This site on a HutD-family protein from Xanthomonadaceae asks a binder to handle mixed chemistry. Hydrophobic strand residues that favor burial sit among loops bearing aspartates, arginines and a histidine, whose polar groups need partners if they are covered. The binder here is a 120-residue nanobody. Nothing has been tested at the bench, so all structures and effects on binding are model predictions.

Target sequence: MVADLPAPQVLPAHEHRRERWRNGLGWTRQIMAWPAGDAHWLWRLSVAEIEQPAPYSTFPGVDREHVLLEGEGLRLRFGDGRLEALDPPGGRARFAGEVPVTGEPLGGRAVALNLMWRRDAFQAELLHRPLVGPMLFFAGGAETWLLYLRSGQARFDAASGLAPMAQGDAAVLAAPARRRFLLDGGGELLAMRLRLRTPG

Starting nanobody: QVQLQESGGGLVQPGGSLRLSCAASGLLPFIISMSWYRQAPGKERELVATTWIRSGSTQYADSVKGRFTISRDNAKNTVSLQMNSLKPEDTAVYYCNLILVLSGQLQDYWGQGTQVTVSS

Here is the predicted structure of the unmutated complex.
């Protein structure tokens, strides 16, 4: 359960499990849900492949951020009639998991990153970062980083013991006490910071 | 030491009702959620219901929606599960679970469980 933090690790793209949506209108590649194997997960990272207009599942108590990775665009049609366009490069939207949403790809198949988290437990921030040489991440205590390498290649410092990242790979950086992770390389990075909410 | 005490389990006929209660005691500085799980013999433990303390939102397994209601007492740190229209499939040991933040870290705690048996 939550007493065991996720191990720091690289989650290679070829190991992301691909599952057909129940409605048959898309695919999800789950990268990680934490805690693993529990319907009571507190955050979840995945990639959606959307081939035609498709309603999304709803997730009460969950906030979501959706980022276009591939395709000519993705339109989000909300239950109140609002439209939000995720255009290349890297168009994104944040929305509550309770809100009905239909994803409508523009010009064919769209691929989008999904970050989901329990709003009672976490605050989340998603950052687009060009990776040009070394970049530092501090994780520990109340703060976890999730990384997704959109393009390029990168390596962590040797002391970390972490595998290198290639395009489409993700990583989770977590520790019980503050720990430094150095990522070095080149490309385009999505960096997602999950911070435990505190009293007040 | 955080401690959870479940009560209210027992034997009931199909269609009947039971109310489970879980009281949390000890140092409880920042509670995230209180939940009920259940485990039937030979099956994996499954989430039944959650109440998220800060927002007040609730979550239910599909198999219990409309029949079970999770609620938090005004006395704080106590959560109840009202179980109506009980079915033999609801037979299980029911566990209380608490997630909290202590010293900047998530921790979870489990009760010892209370048996619910639904049979004619």
């Amino acid at each position: 359960m939550v007493a065991d933090l996720p191990a720091p690790q690289v989650l290679p793209a070829h190991e992301h499990r691909r599952e057909r949506w129940r409605n048959g209108l898309g695919w999800t590649r789950q990268i990680m849900a934490w805690p693993a194997g529990d319907a009571h997960w507190l955050w979840r990272l995945s990639v959606a492949e959307i081939e035609q207009p498709a309603p999304y599942s709803t997730f009460p108590g969950v906030d979501r951020e959706h980022v276009l990775l591939e395709g000519e665009g993705l339109r989000l049609r909300f239950g109140d009639g609002r439209l939000e366009a995720l255009d290349p490069p890297g168009g994104r939207a944040r929305f509550a998991g309770e809100v009905p949403v239909t994803g409508e790809p523009l010009g064919g198949r769209a691929v989008a990153l999904n970050l989901m988290w329990r709003r009672d437990a976490f605050q989340a921030e998603l950052l687009h970062r060009p990776l040009v040489g070394p970049m530092l991440f501090f994780a520990g205590g109340a703060e976890t980083w999730l990384l997704y390498l959109r393009s390029g290649q990168a390596r962590f410092d040797a002391a970390s013991g972490l595998a290198p990242m290639a395009q489409g790979d993700a990583a989770v950086l977590a520790a019980p006490a503050r720990r430094r992770f150095l990522l070095d390389g080149g490309g385009e990075l999505l960096a997602m910071r999950l911070r435990l909410r505190t009293p007040g | 030491q955080v401690q959870l005490q479940e009560s209210g389990g027992g034997l009931v006929q199909p269609g009947g009702s039971l109310r489970l209660s879980c009281a949390a005691s000890g140092l409880l500085p920042f509670i995230i959620s209180m939940s009920w799980y259940r485990q039937a013999p030979g099956k994996e433990r499954e989430l039944v219901a959650t109440t998220w303390i800060r927002s007040g939102s609730t979550q239910y397994a599909d198999s219990v929606k409309g029949r079970f209601t999770i609620s938090r007492d005004n006395a704080k740190n106590t959560v109840s599960l009202q179980m109506n229209s009980l079915k033999p499939e609801d037979t299980a040991v029911y566990y209380c679970n608490l997630i909290l933040v202590l010293s900047g870290q998530l921790q979870d705690y489990w009760g010892q469980g209370t048996q619910v048996t639904v049979s004619s």

Residues are numbered sequentially along each chain, without an antibody numbering scheme. Every edit is in the nanobody, and each step is compared with the working design, the best one so far.

## Step 1: positions 55 and 108

Ser55Thr/Asp108Ser ranks far worse than the start. Ser55 in CDR2 hydrogen-bonds to the target's Asp120, and Asp108 in CDR3 rests against the target's Met1 and Val2. The variant cannot be placed reliably, so there are no new contacts to explain the drop, and neither edit can be blamed alone.

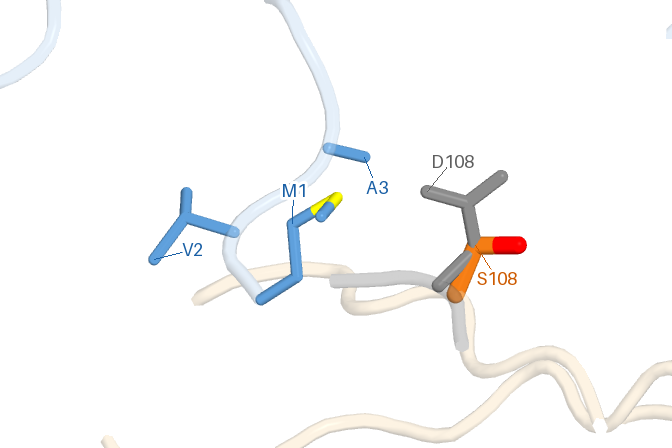
Asp108Ser beside target Met1, Val2 and Ala3, with the old side chain gray, the new one orange and target residues blue. The close-ups each come from a single predicted structure, whose polar contacts are dashed; the text follows the consensus of the predictions, so the two can differ.

## Step 2: position 108

Asp108Ile gives a much poorer predicted binder. Ile108 makes a backbone hydrogen bond with target Met1 and touches Ala3, but gives up Val2. Elsewhere, binder Tyr37 gains a hydrogen bond to target His40 while Ser35 loses one, and binder Leu47 and Ile99 lose some packing. The rearrangement may cost more than it returns, though the contacts do not settle this.

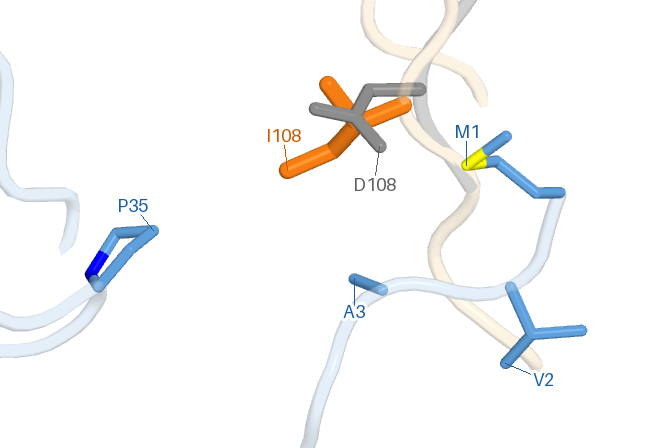
Asp108Ile with target Met1, Val2, Ala3 and Pro35.

## Step 3: position 57

Ser57Val is predicted to strengthen binding. Ser57 in CDR2 only grazes the target's Gly61, whereas valine sits against both Pro60 and Gly61. A small nonpolar side chain suits a proline ring, which probably outweighs the loss of binder Thr50's hydrogen bond to target His40. Val57 joins the working design.

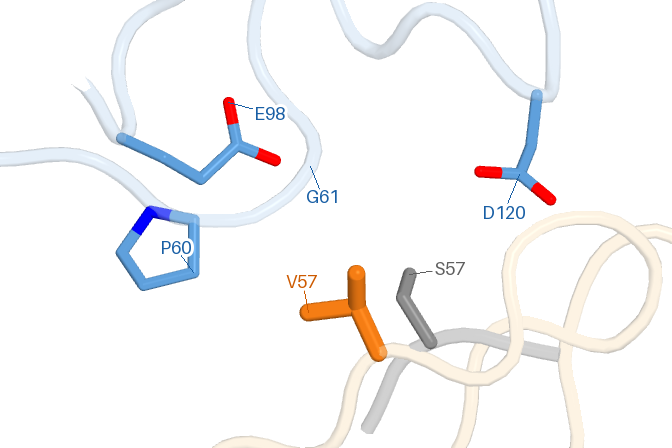
Ser57Val with target Pro60, Gly61, Glu98 and Asp120.

## Step 4: positions 30, 55, 57 and 99

With Phe30Gln/Ser55Asn/Val57Met/Ile99Ser, the design ranks far worse. The nanobody is modelled in a different pose: Asn55 and Met57 lie near the target's Pro53, Ser99 hydrogen-bonds to target Arg75 and Arg77, and Gln30 has no lasting partner. The grip these positions had on the original site is gone, but no single edit can be held responsible.

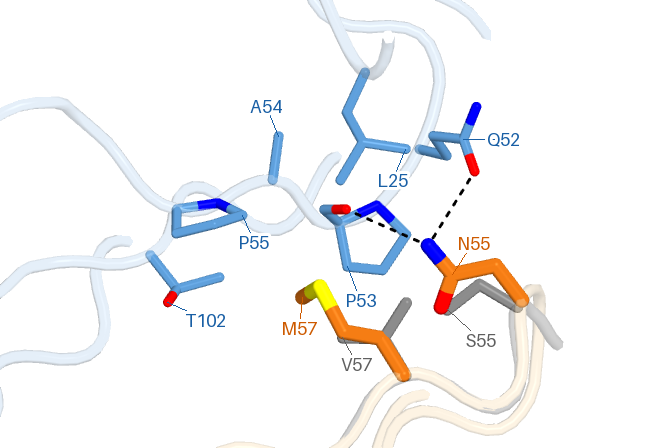
Val57Met and Ser55Asn near target Gln52, Pro53 and Pro55, with the old binder laid onto the new pose.

## Step 5: position 52

Trp52His is predicted to weaken binding sharply. Trp52 in CDR2 spans the target's His40, Leu42, Arg118 and Asp120, and with histidine the model finds no dependable pose. The smaller, more polar ring probably cannot replace the broad indole surface that bridges these residues.

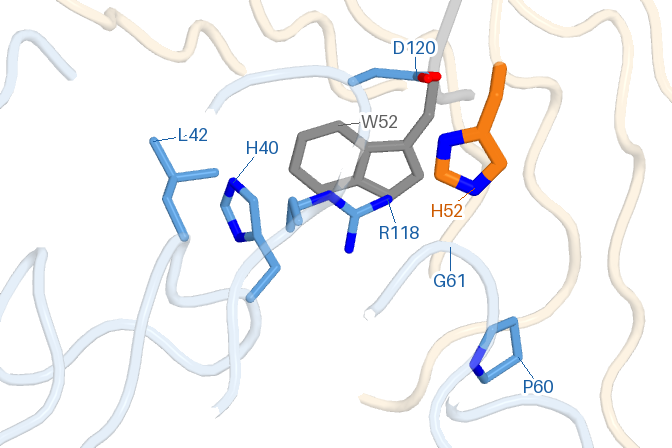
Trp52His among target His40, Leu42, Arg118 and Asp120.

## Step 6: position 55

Ser55Thr alone leaves the ranking essentially unchanged. Threonine keeps the hydroxyl and backbone hydrogen bonding to target Asp120 and adds some packing against it. It is not adopted here, but its neutrality suggests that it did not cause the drop in step 1 by itself.

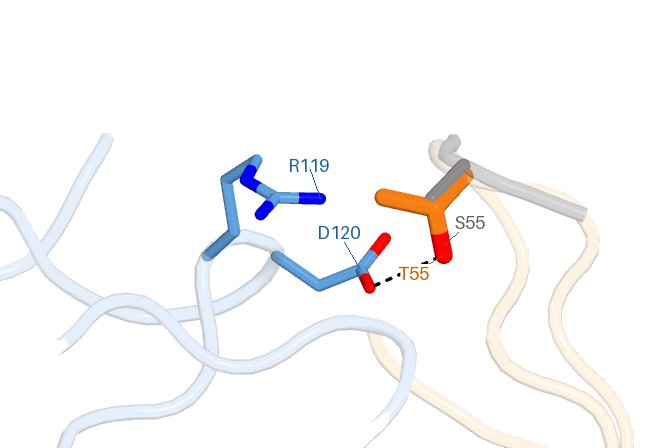
Ser55Thr beside target Arg119 and Asp120.

## Step 7: positions 30, 50, 55 and 99

Phe30Asn/Thr50Ser/Ser55Thr/Ile99Leu is a better predicted binder. Leu99 in CDR3 keeps the target's Val2 and exchanges His40 for Leu42, a good hydrophobic match. In CDR1, Asn30 retains only target Pro199 from the Arg197 to Pro199 stretch that phenylalanine covered. Ser50, like the threonine before it, just brushes target His40, and Thr55 holds Asp120.

Binder Asp108 also gains a hydrogen bond to the backbone of target Val2, while Leu106 loses touch with that valine. The leucine pairing is a plausible source of the gain, but it is not isolated. All four edits carry forward.

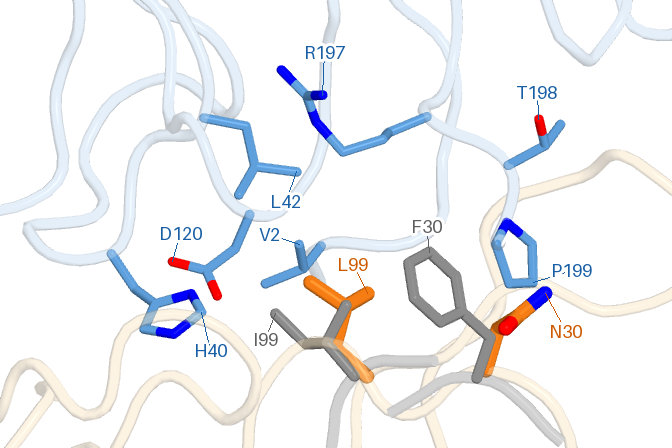
Phe30Asn and Ile99Leu with target Val2, His40, Leu42 and Arg197 to Pro199.

## Step 8: positions 30, 54, 57 and 107

Asn30Trp/Arg54Glu/Val57Trp/Gln107Glu ranks far below the working design and yields no trustworthy pose. Binder Arg54 lies near the target's Arg197, so reversing its charge looks attractive, but its backbone binds target Asp120, which a glutamate could repel. Tryptophan may also be too bulky where Val57 meets target Pro60. These effects cannot be separated.

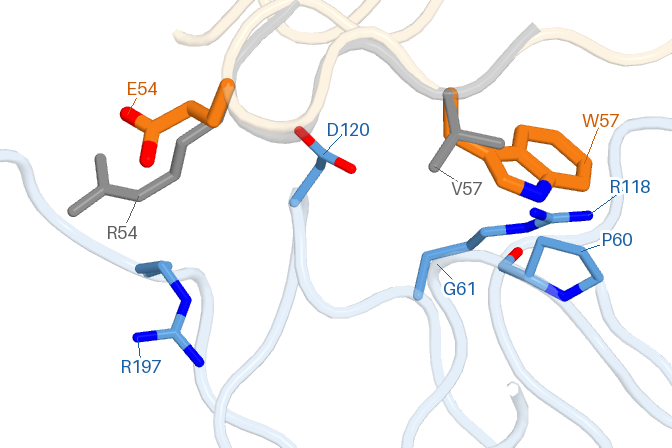
Val57Trp and Arg54Glu near target Pro60, Asp120 and Arg197, with the variant laid onto the earlier pose.

## Step 9: positions 32 and 50

Predicted binding weakens greatly with Ile32Leu/Ser50Glu. Leu32 in CDR1 keeps the target's Ala121 but loses Asp120. Glu50 presses against target His40, while binder Ser33 and Ser35 lose their hydrogen bonds to that histidine and framework Tyr37 loses its bond to target Asp38. A long, charged side chain may disrupt this polar network, although Leu32 could contribute. A new salt bridge from binder Arg54 to target Asp120 does not compensate.

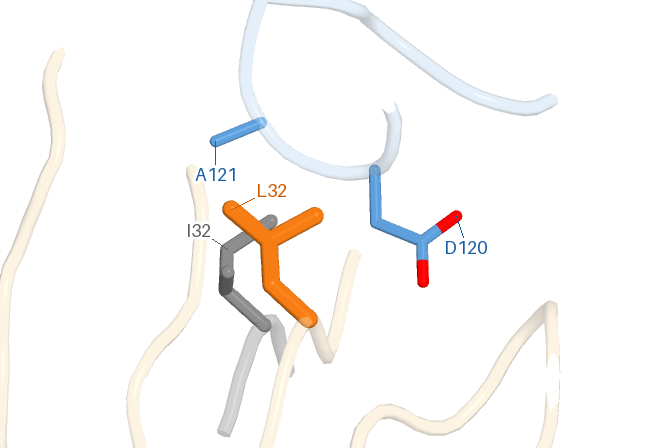
Ile32Leu beside target Asp120 and Ala121.

## Step 10: positions 52, 54, 99 and 104

Trp52Lys/Arg54Gln/Leu99Val/Gly104Tyr is a far poorer predicted binder, with no settled pose. Lysine removes the indole and brings positive charge near the target's Arg118, and step 5 suggests that losing Trp52 could be enough. Valine also shortens the reach toward target Leu42, and tyrosine adds bulk where Gly104 pairs with the backbone of target Ala142.

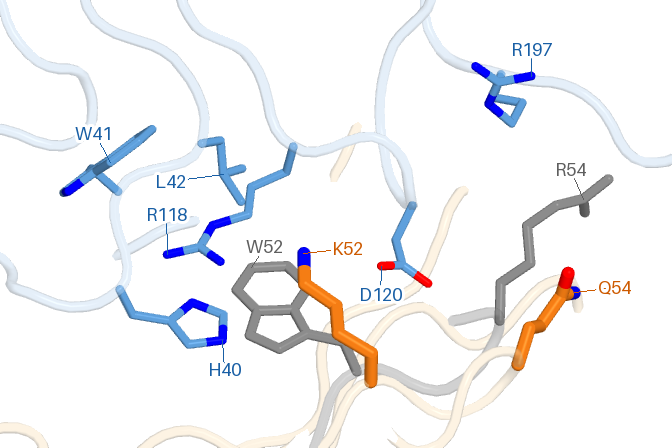
Trp52Lys and Arg54Gln near target His40, Leu42, Arg118, Asp120 and Arg197, with the variant laid onto the earlier pose.

## Step 11: position 99

Leu99Pro ranks much worse. Leucine touches the target's Val2 and Leu42, whereas the proline variant cannot be docked with confidence. Proline has less reach, lacks a backbone NH and restricts the chain, so it may distort the base of CDR3 as well as lose packing.

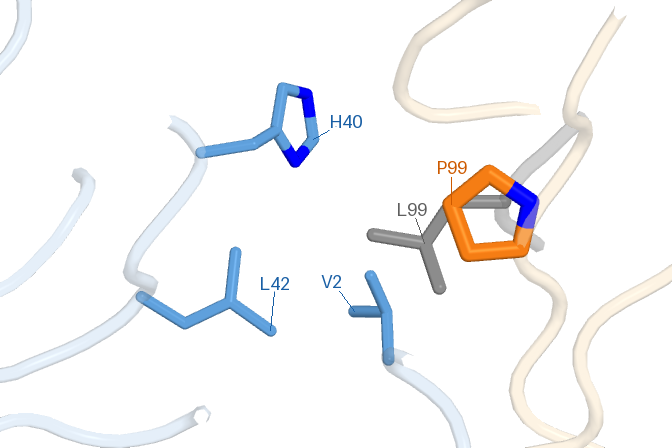
Leu99Pro near target Val2, His40 and Leu42, with the variant laid onto the earlier pose.

## Step 12: positions 107 and 108

Gln107Tyr/Asp108Ser improves predicted binding. Gln107 has no consistent partner, but tyrosine lies against the target's Met1 and Val2. Ser108 trades the aspartate's contacts with Val2 for a backbone hydrogen bond with Met1. Binder Leu106 now touches target Ala3 and pairs with its backbone, while Leu99 lets go of Val2.

CDR3 thus runs alongside the target's N-terminus, which may explain the gain. Both edits are kept. Ser55Thr and Asp108Ser, so poor together in step 1, now coexist, so their effect evidently depends on the surrounding sequence.

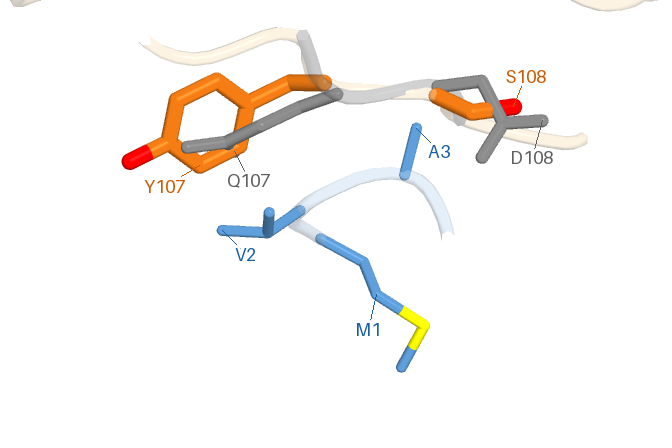
Asp108Ser and Gln107Tyr with target Met1, Val2 and Ala3.

## Step 13: position 30

Asn30Tyr ranks about level with the working design. Tyrosine keeps the target's Pro199, reaches Arg197 and hydrogen-bonds to the backbone of Asp120. Meanwhile binder Leu106 shifts its backbone pairing from target Ala3 to Asp4, and Ser108 loses its bond to Met1. Gains and losses may cancel, and Asn30 stays.

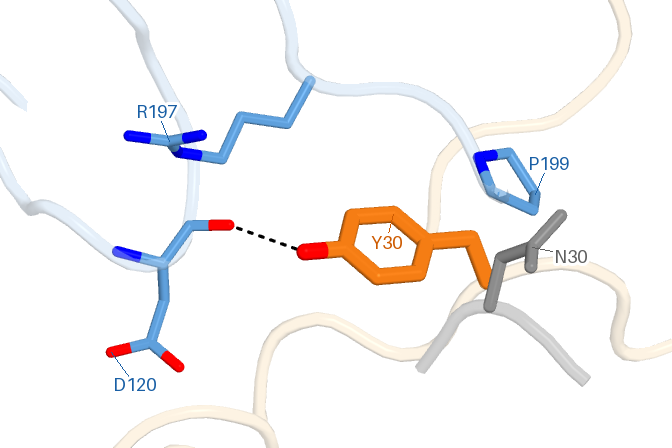
Asn30Tyr with target Asp120, Arg197 and Pro199.

## Step 14: position 108

Ser108Tyr makes little difference to predicted binding. Tyr108 contacts the target's Asp4 instead of Met1, and binder Leu106 again moves from Ala3 to Asp4. Binder Val101 picks up target Leu196, while Ser50 loses a hydrogen bond to His40. The N-terminus seems able to pair in more than one register, so Ser108 remains.

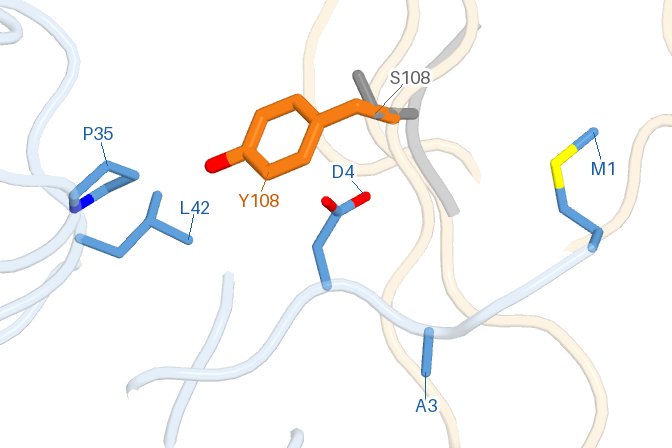
Ser108Tyr with target Met1, Ala3, Asp4, Pro35 and Leu42.

## Step 15: positions 30 and 107

Asn30Gln/Tyr107Arg ranks neither better nor worse to any clear degree. Gln30 keeps the target's Pro199 and hydrogen-bonds to the backbone of Arg197. Arg107 touches target Val2 but not Met1, and CDR3 loses its backbone bonds to Met1 and Ala3. Added packing by binder Thr55 and Val101 may offset that. Neither edit is retained.

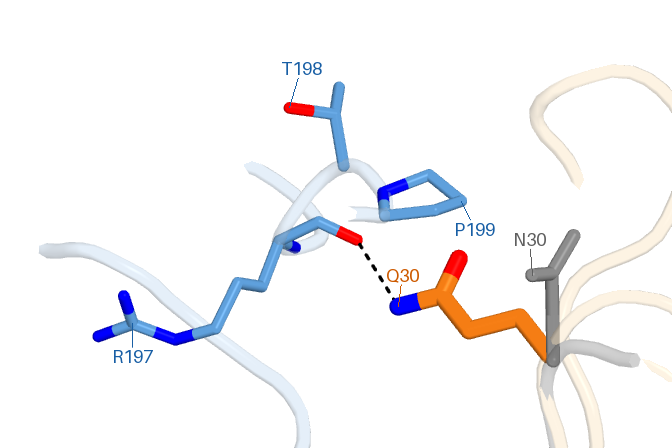
Asn30Gln beside target Arg197, Thr198 and Pro199.

## Step 16: positions 33, 59, 104 and 106

Ser33Thr/Gln59Ala/Gly104Ala/Leu106Gly is predicted to bind far more weakly, and its placement is uncertain. Glycine removes the leucine that lies against the target's Ala3, Trp34 and Leu196, and Ala59 cannot reproduce glutamine's hydrogen bonds to target Ala39 and Arg118. The added methyls at 33 and 104 could crowd bonds to target His40 and Ala142. Any of these might contribute.

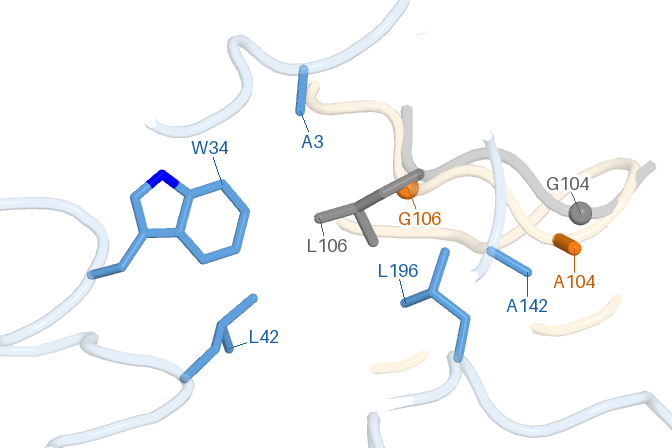
Leu106Gly and Gly104Ala near target Ala3, Trp34, Ala142 and Leu196, with the variant laid onto the earlier pose.

## What the predictions favor

The best design comes from step 12 and carries Phe30Asn/Thr50Ser/Ser55Thr/Ser57Val/Ile99Leu/Gln107Tyr/Asp108Ser. It ranks far better than the start, and its interface is predicted with confidence.

Final nanobody: QVQLQESGGGLVQPGGSLRLSCAASGLLPNIISMSWYRQAPGKERELVASTWIRTGVTQYADSVKGRFTISRDNAKNTVSLQMNSLKPEDTAVYYCNLLLVLSGQLYSYWGQGTQVTVSS

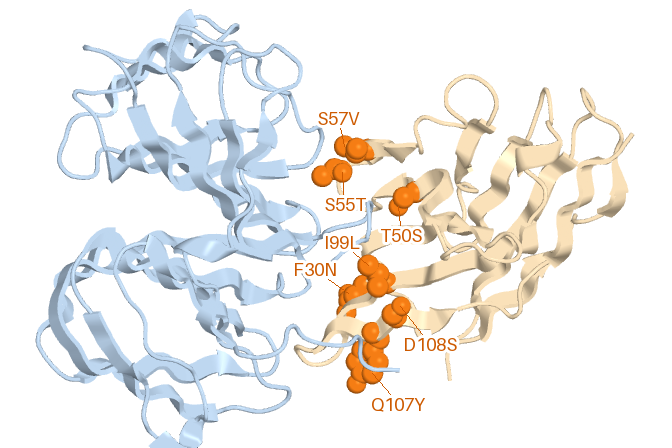
The final complex, with the target pale blue, the binder pale orange and side chains that differ from the start as orange spheres.

The predictions favor Trp52 across the target's His40, Leu42 and Arg118, with nonpolar support from Val57 on target Pro60, Leu99 on target Leu42, and Leu106 on target Trp34 and Leu196. Small hydroxyl side chains suit the polar spots: binder serines 33, 35 and 50 around target His40, and serine or threonine at 55 for target Asp120. Binder Tyr37 and Gln59 add hydrogen bonds to target Asp38 and Arg118.

CDR3 is favored lying along the target's N-terminus, with Gly104 pairing with target Ala142, though positions 107 and 108 allow some variety, as does 30 in CDR1. The clearest things to avoid are histidine at 52, proline at 99 and, at least in the starting sequence, isoleucine at 108. Glutamate at 50 and glycine at 106 are also suspect, but they appear only alongside other edits.